The most distinctive feature of this site is a strand arginine in acidic surroundings, on polyhydroxyalkanoic acid synthase from Alphaproteobacteria. The sequence shown may be one domain of that protein.

Target sequence: MAETIKVDIPHKLGRPGARQRIDEGFAKLRQDMLGGMVKFEDTWTGDHLDFRARVMGQTVTGRLDILEEHVHVEVDLPMFLASIAEKLKGRLRKEGQVLLEKK

The binder was a nanobody, a single antibody domain that contacts its target mainly through three loops, CDR1 to CDR3.

Starting binder sequence: QVQLVESGGGLVQAEGSLRLSCLVSGDFVGALSMGWYRQAPGKQREFVARINRDGSTFYADSVRGRFTISKDNSKKTLYLQMGSLQPEDTAVYYCRLIGDGPYWGQGTQVTVSS

Structure prediction before any mutation:
């Protein structure tokens, strides 16, 4: 069974500001992926984002919620990534903090 | 193929309670999480609550402490217990399976009068 990692990332951008930063981050992520070998889809419902990527024949799903003072992220890991779940969680937290840092 | 049917909506006085149900037919095993969303007239559909496959829950700030999401896998039913209802909770409520594909129900109307 897949494991779900969960991360809360604080921010002081307000909801619209956090929304903009997250949109920029996902746009960059899509641009950095190899020529369509990874299909990435995302759908907003208000301040809730559902995302899905197909990586190495596996589907990785996740969701993100923008709250006033933090962003909550959940990523469903396929079984072959479960052994490095804590490392991935730490990396997600660090990259999220950089993305949501007030300038 | 999955179908979702919401029920339990209706008219209720402010501070009242309602319990919504969402019956899932078809293959339930593939869903990673299930949730409730709502849409008030003239507004965008918004997230309300979800329950993940591992049983963990997450709520929108506007309903935290007042709403409780749960599921009964044996009955293939998702529930939303709504308490301390306020007029701003008036909306069409939709259930959803979150996973490989967007599966929505048809919605059930909740109207909270002052």
């Amino acid at each position: 069974m897949a494991e779900t990692i969960k991360v809360d990332i604080p921010h002081k951008l307000g909801r619209p500001g956090a929304r903009q930063r997250i949109d920029e981050g996902f746009a960059k992520l899509r641009q950095d992926m190899l020529g369509g070998m990874v299909k990435f889809e995302d759908t907003w419902t208000g301040d809730h984002l559902d995302f899905r990527a197909r990586v190495m024949g596996q589907t990785v799903t996740g969701r993100l919620d923008i709250l006033e003072e933090h962003v909550h992220v959940e990523v469903d890991l396929p079984m072959f990534l479960a052994s490095i779940a804590e490392k991935l969680k730490g990396r997600l937290r660090k990259e999220g903090q950089v993305l949501l840092e007030k300038k | 193929q999955v179908q979702l049917v919401e029920s339990g909506g209706g008219l209720v006085q402010a501070e009242g309670s309602l319990r919504l149900s969402c019956l899932v037919s078809g293959d339930f095993v593939g869903a990673l999480s299930m949730g409730w969303y709502r849409q008030a007239p003239g507004k965008q559909r918004e997230f309300v609550a979800r329950i993940n496959r591992d049983g963990s829950t997450f709520y929108a700030d506007s309903v935290r402490g007042r709403f409780t999401i749960s599921k009964d896998n044996s009955k293939k039913t998702l529930y939303l217990q709504m308490g301390s209802l306020q007029p701003e909770d008036t909306a069409v409520y939709y259930c959803r399976l979150i996973g490989d594909g967007p599966y929505w129900g048809q919605g059930t109307q909740v109207t909270v009068s002052s």

Numbering runs sequentially along each chain. The target arginine is R63; D65, E74 and D76 supply nearby acid, while K6 and R15 add positive charge and M1, T61 and L67 offer less polar surface. Nothing here was measured: the structures, and every effect on binding described below, are computational predictions. Each trial altered the parent, meaning the best design so far, and only a mutation predicted to improve on it was carried forward.

Trial 1: F58S

F58S replaced a large aromatic residue in the binder's CDR2 with a small polar one. The parent's placement on the target was too uncertain to assign F58 any contacts. F58S was predicted to render the binder less potent at binding the target than the parent. S58 had no dependable contacts either; loss of the hydrophobic ring is a possible reason.

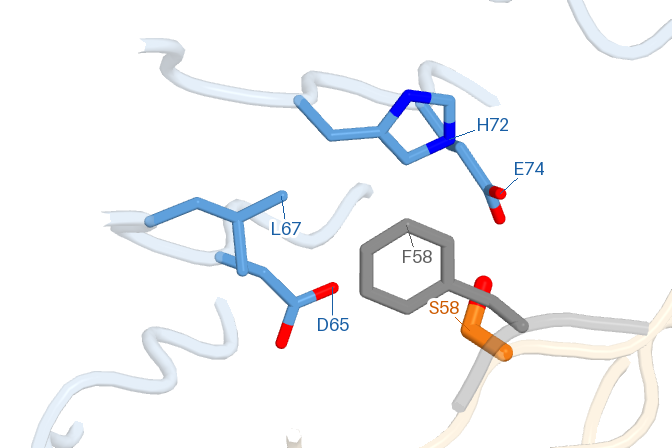
F58S, with the old side chain in gray, the new one in orange and target residues D65, L67, H72 and E74 in blue. Dashes in these pictures mark polar contacts in a single prediction; the discussion ignores those that don't recur across predictions.

Trial 2: D54G/G101L

D54G removed an acidic side chain from CDR2, and G101L added a bulky hydrophobic one to CDR3. Neither original residue had contacts that could be trusted. Binding to the target after D54G/G101L: reduced, tentatively, by prediction. The new pose was equally unclear. Losing the negative charge may have contributed, but the pair does not separate the two effects.

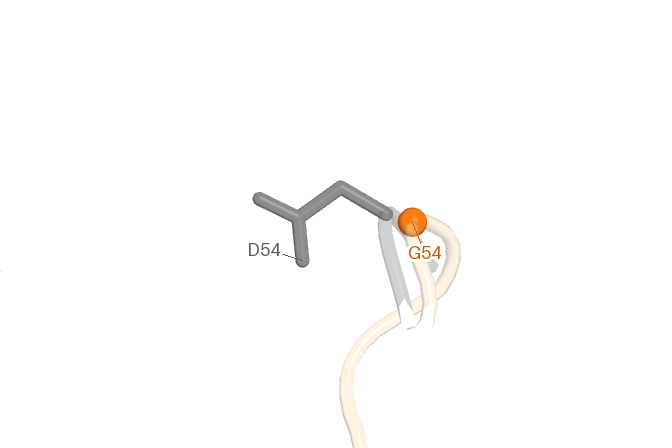
D54G, with the old binder laid onto the new pose; no target residue lies close enough to be drawn.

Trial 3: D54E/R96Q

D54E kept the negative charge in CDR2 but lengthened its side chain, while R96Q removed a positive charge from CDR3. The parent's contacts at both positions remained unresolved. Summed up in a word, the predicted effect of D54E/R96Q was worse. No reliable new contacts emerged. The lost arginine charge is one candidate reason, though the longer acid could also have mattered.

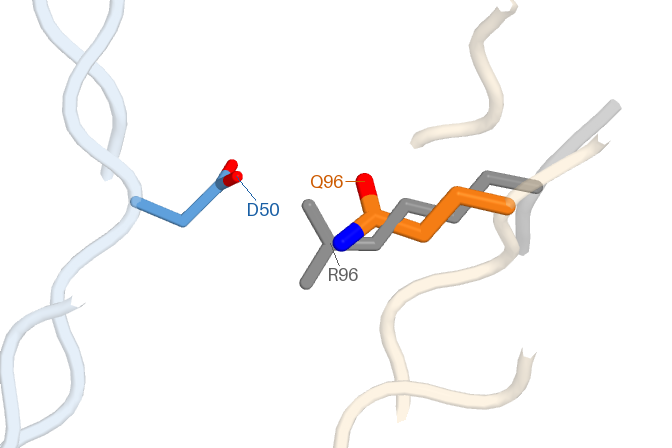
R96Q beside target residue D50.

Trial 4: R50Q

R50Q exchanged a charged CDR2 arginine for a neutral, polar glutamine. What R50 touched could not yet be said. Entry — R50Q, binder against the target: a predicted regression from the parent. Q50 could not be placed reliably. Glutamine can still hydrogen bond but carries no positive charge, which may be a handicap on a site with several acidic residues.

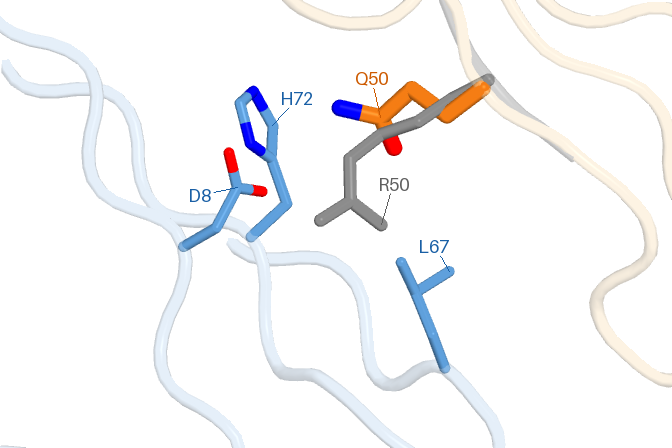
R50Q, with the old binder laid onto the new pose, near target residues D8, L67 and H72.

Trial 5: S56R

S56R put a long, positively charged side chain where CDR2 had a small hydroxyl. S56 had no contacts that could be relied on. The mutation was predicted to make the binder less potent at binding the target than the parent. R56 had no clear partner. Its added bulk and charge may have been poorly accommodated, but the contacts do not establish this.

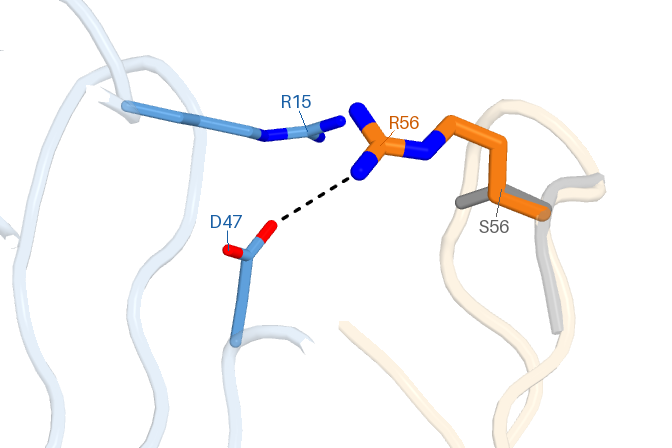
S56R, with the old binder laid onto the new pose, near target residues R15 and D47.

Trial 6: D54N

D54N tested the CDR2 aspartate alone, keeping its approximate size while removing its charge. The parent model still gave no firm contacts for D54. Binding to the target after D54N: reduced, tentatively, in the computed ranking. N54 was no better defined. Because the two side chains are so similar in size, the missing negative charge is the likeliest reason.

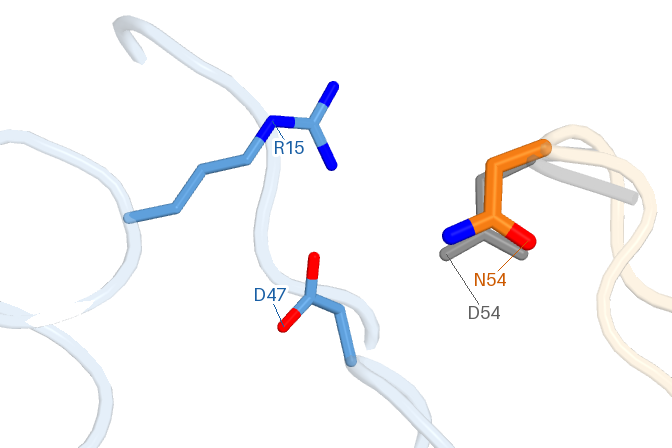
D54N, with the old binder laid onto the new pose, near target residues R15 and D47.

Trial 7: S56D

S56D placed a negative charge at the CDR2 position where trial 5 had tried a positive one. S56 was still without an assigned partner. If S56D had to be summed up in a word, the prediction was worse. D56 also lacked a dependable contact, and nothing in the model explained why an acid should have been unfavorable.

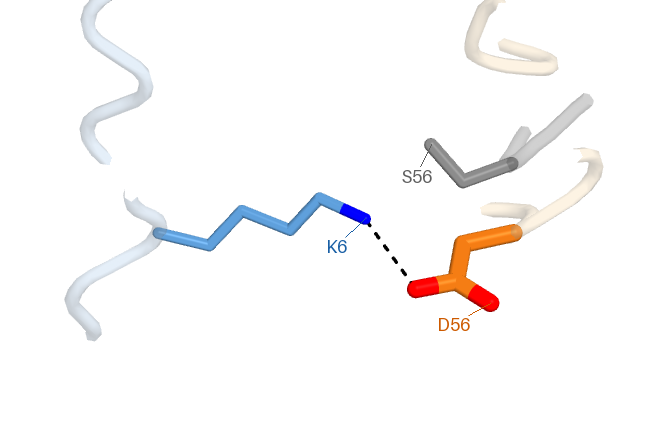
S56D beside target residue K6.

Trial 8: N52D/R53P

In CDR2, N52D turned a neutral amide into an acid, and R53P replaced a flexible charged side chain with a rigid, uncharged proline. The roles of N52 and R53 were unresolved in the parent. Entry — N52D/R53P, binder against the target: a regression from the parent, as predicted. No trustworthy contacts appeared. Altered charge and proline's constraint on the loop are both plausible reasons, and the trial could not separate them.

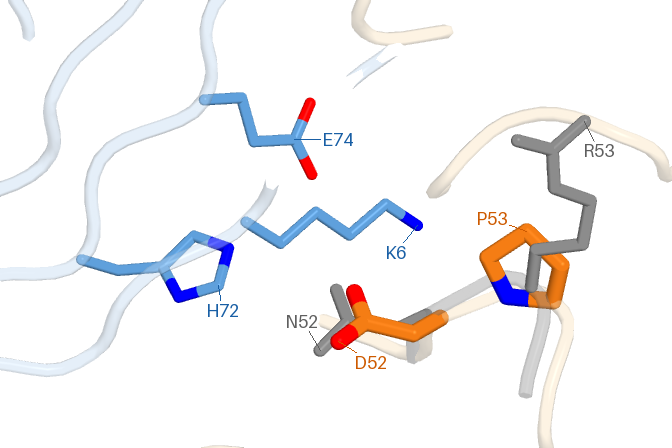
N52D/R53P, with the old binder laid onto the new pose, near target residues K6, H72 and E74.

Trial 9: L32G/F58A

L32G stripped the side chain from a CDR1 leucine, while F58A cut the CDR2 phenylalanine down to a methyl group. Neither residue's contacts were known with confidence. L32G/F58A was predicted to leave the binder less potent at binding the target than the parent. The new residues had no defined contacts. Both mutations removed hydrophobic surface, a reasonable but shared explanation.

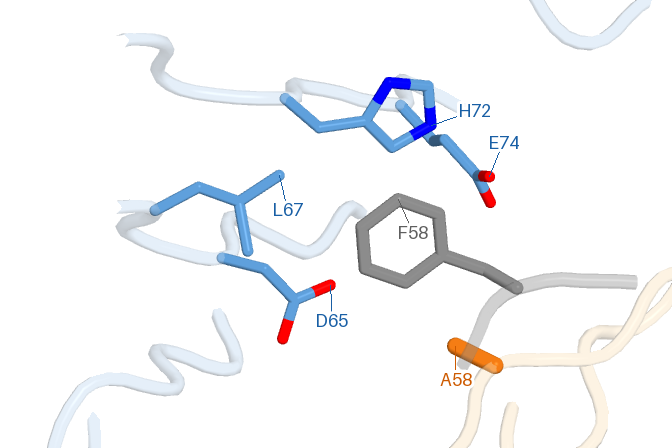
F58A near target residues D65, L67, H72 and E74.

Trial 10: D54Q/G101L

D54Q substituted a longer, neutral amide for the CDR2 acid, and G101L again introduced leucine in CDR3. The parent offered no clear contacts at either site. Binding to the target after D54Q/G101L: reduced, tentatively, according to the model. Neither new side chain found a reliable position. Loss of the acid may again have hurt, but leucine's contribution remained unknown.

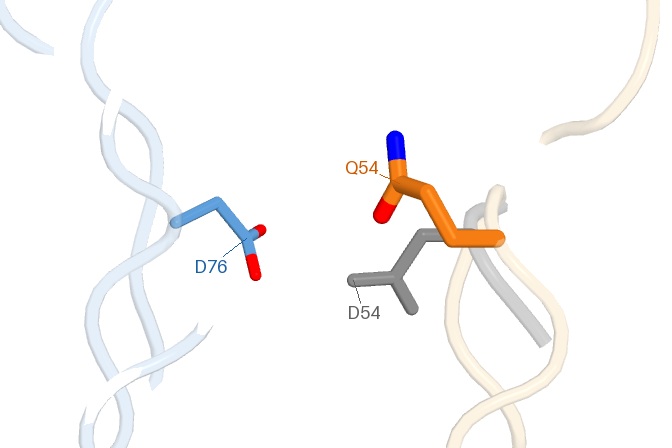
D54Q, with the old binder laid onto the new pose, near target residue D76.

Trial 11: L32D/D54Y

L32D introduced an acid into CDR1, while D54Y replaced the CDR2 acid with a large aromatic residue. Contacts for the original pair were still undetermined. In a word, L32D/D54Y was predicted to be worse. The new pair could not be placed securely. The negative charge had in effect moved from one loop to the other, which may not have suited the site.

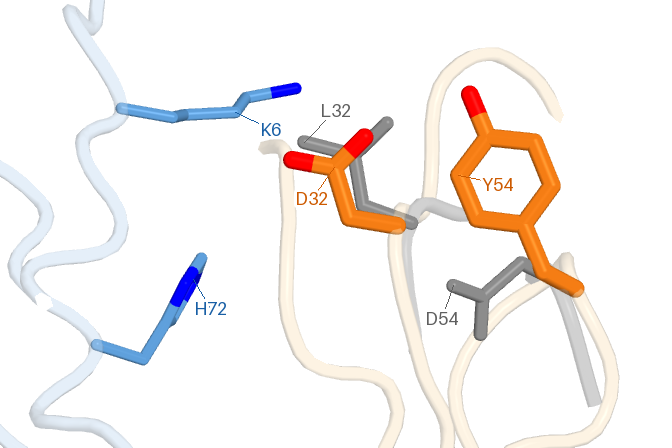
L32D/D54Y, with the old binder laid onto the new pose, near target residues K6 and H72.

Trial 12: R96Y

R96Y exchanged the CDR3 arginine for an aromatic, uncharged tyrosine. R96 had no contacts that the parent model could support. Entry — R96Y, binder against the target: a predicted regression from the parent. Y96 was likewise unresolved. Tyrosine brings a ring and a hydroxyl but not arginine's positive charge, and that loss is the simplest explanation.

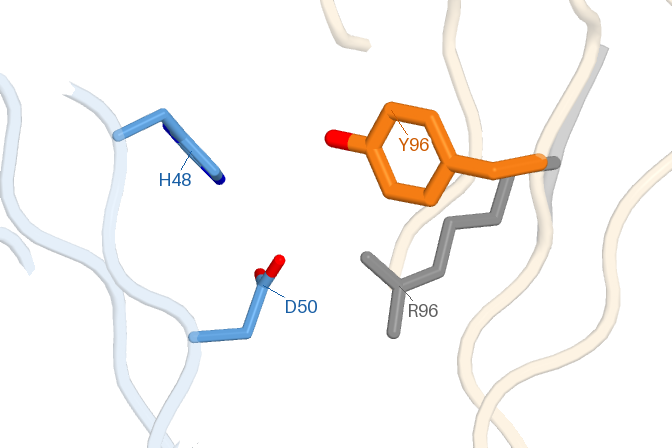
R96Y near target residues H48 and D50.

Trial 13: L32T/S33M

Both mutations fell in CDR1: L32T gave a smaller side chain with a hydroxyl, and S33M gave a longer, hydrophobic one. Neither L32 nor S33 had established contacts. L32T/S33M was predicted to render the binder more potent at binding the target than the parent, and it became the new parent. T32 now made light contact with T61, R63 and D76, and M33 lay against R63. The added contact surface may have helped, but credit could not be divided between the two.

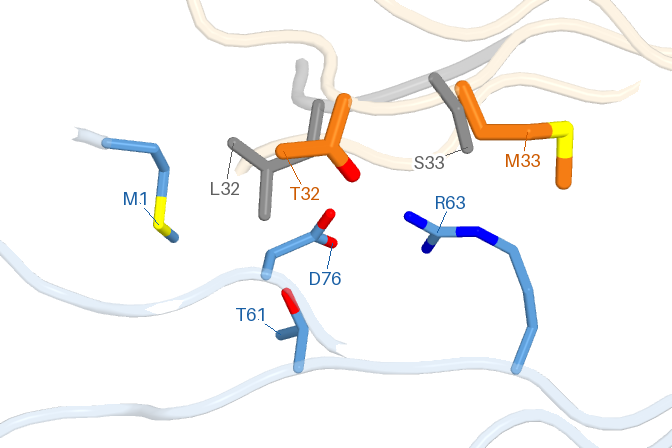
L32T/S33M near target residues M1, T61, R63 and D76.

Trial 14: F58H

F58H kept a ring in CDR2 but made it smaller and more polar. With the pose now clearer, F58 rested against D65 and H72 of the target. Binding to the target after F58H: reduced by a wide margin, tentatively, in the prediction. H58 had no dependable contacts. Histidine's smaller, less hydrophobic ring probably could not replace phenylalanine's.

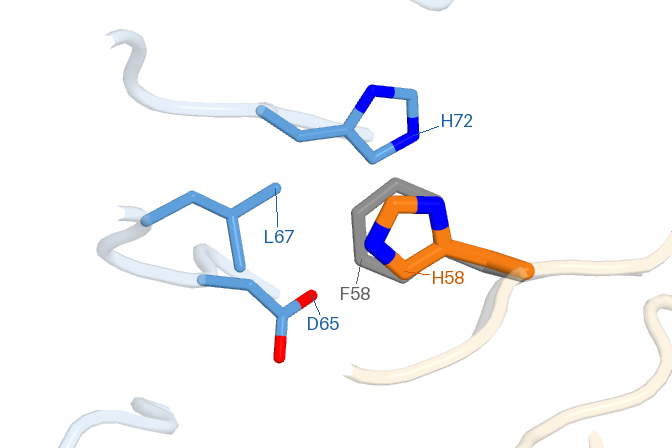
F58H, laid onto the earlier design's pose, near target residues D65, L67 and H72.

Trial 15: T32V

T32V replaced the CDR1 hydroxyl with a methyl group at nearly constant size. T32 had been in slight contact with T61, R63 and D76. Summed up in a word, T32V was better by prediction, and it was carried forward. V32 kept only light contact with T61 and D76. These contacts do not explain the gain.

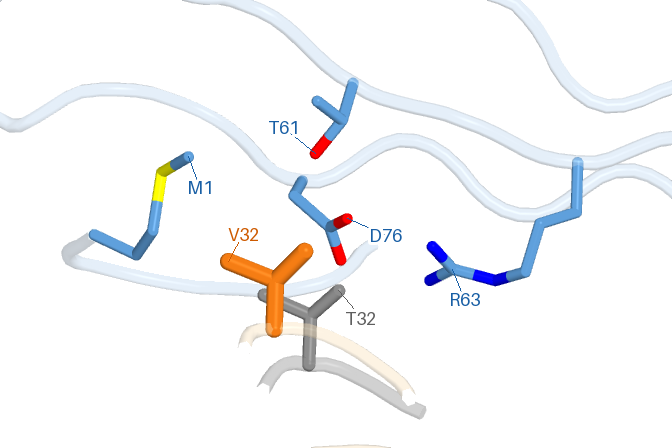
T32V near target residues M1, T61, R63 and D76.

Trial 16: R50K

R50K preserved the positive charge in CDR2 but changed the group carrying it. R50 formed salt bridges with D65 and E74 while lying against R63, despite their like charges. Entry — R50K, binder against the target: a large predicted regression from the parent. K50 had no reliable contacts. Charge alone was apparently insufficient; arginine's broader charged group may be better suited to serving two acids.

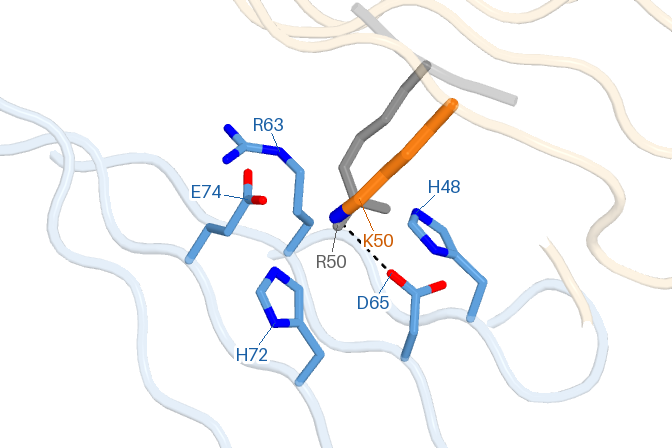
R50K near target residues H48, R63, D65, H72 and E74.

Trial 17: R53W/P102S

R53W put a large aromatic residue in CDR2, and P102S put a small polar one in CDR3. R53 had lain against M1, while P102 had no lasting contact. R53W/P102S was predicted to make the binder more potent at binding the target than the parent, and it was adopted. W53 covered M1, A2 and E3 and hydrogen bonded to T4; S102 only grazed R52. The broader tryptophan contact is a likely contributor, though the mutations were not tested separately.

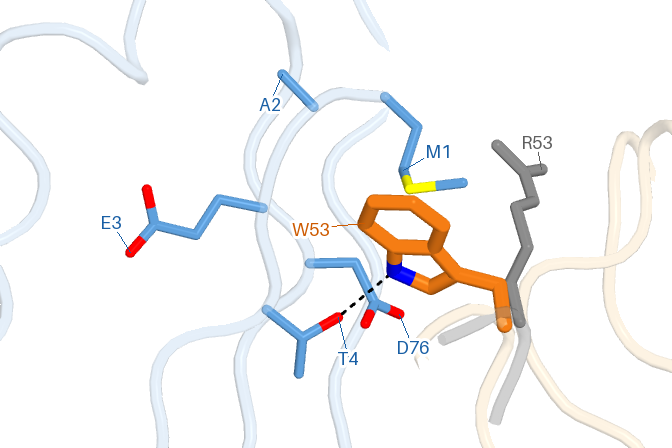
R53W near target residues M1, A2, E3, T4 and D76.

Trial 18: V32T

V32T restored the CDR1 threonine in the new context. V32 had been in contact with M1 and D76. Binding to the target after V32T: improved, tentatively, by prediction, making this the new parent. T32 kept both contacts and gained a hydrogen bond to T61. Elsewhere in CDR3, I98 came to rest on T61 and D100 hydrogen bonded to T59. The regained hydroxyl offers a plausible reason, although trial 15 had favored valine in an earlier background.

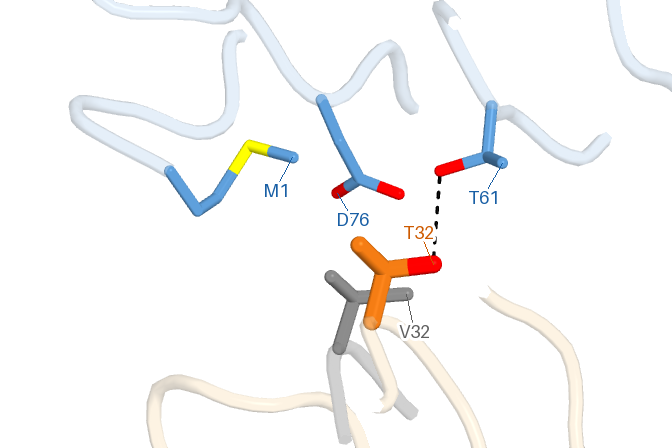
V32T near target residues M1, T61 and D76.

The design from trial 18 was the overall best, with a far better predicted ranking than the starting binder and a confidently modelled interface. It carried L32T, S33M, R53W and P102S.

Final binder sequence: QVQLVESGGGLVQAEGSLRLSCLVSGDFVGATMMGWYRQAPGKQREFVARINWDGSTFYADSVRGRFTISKDNSKKTLYLQMGSLQPEDTAVYYCRLIGDGSYWGQGTQVTVSS

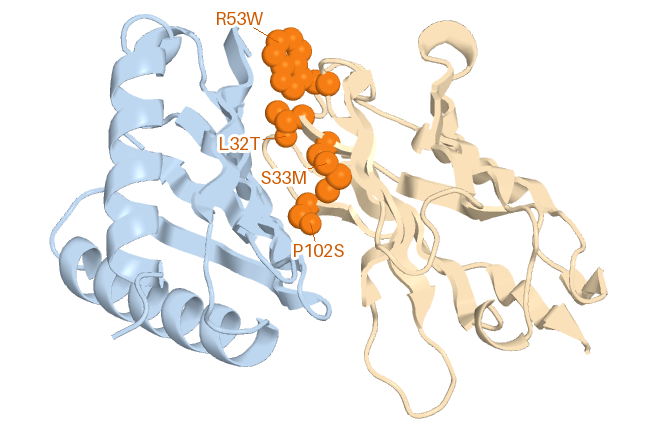
The whole final complex, with the target in pale blue, the binder in pale orange and the side chains that differ from the start as orange spheres.

What this target wants from a binder

The predictions favor a CDR2 that combines charge with aromatic surface. Position 50 needs arginine, which bridges D65 and E74; neutral glutamine and even lysine ranked worse. Position 58 favors phenylalanine against D65, L67 and H72, and small or more polar replacements should be avoided. Position 54 favors aspartate, which pairs with K6. Its neutral amide counterpart ranked worse alone, while the evidence against glutamate comes only from a paired trial. At position 56, serine hydrogen bonds to K6, and side chains of either charge ranked worse.

Tryptophan at position 53 suits the M1–T4 stretch, but its benefit was predicted only alongside P102S. In CDR3, R96 pairs with D50 and hydrogen bonds to T43, and tyrosine was a poor substitute. In CDR1, position 32 accepted threonine or valine depending on the background, with threonine preferred in the final one. Glycine and aspartate there ranked worse only within pairs, so their own effects remain uncertain, as does that of leucine at position 101.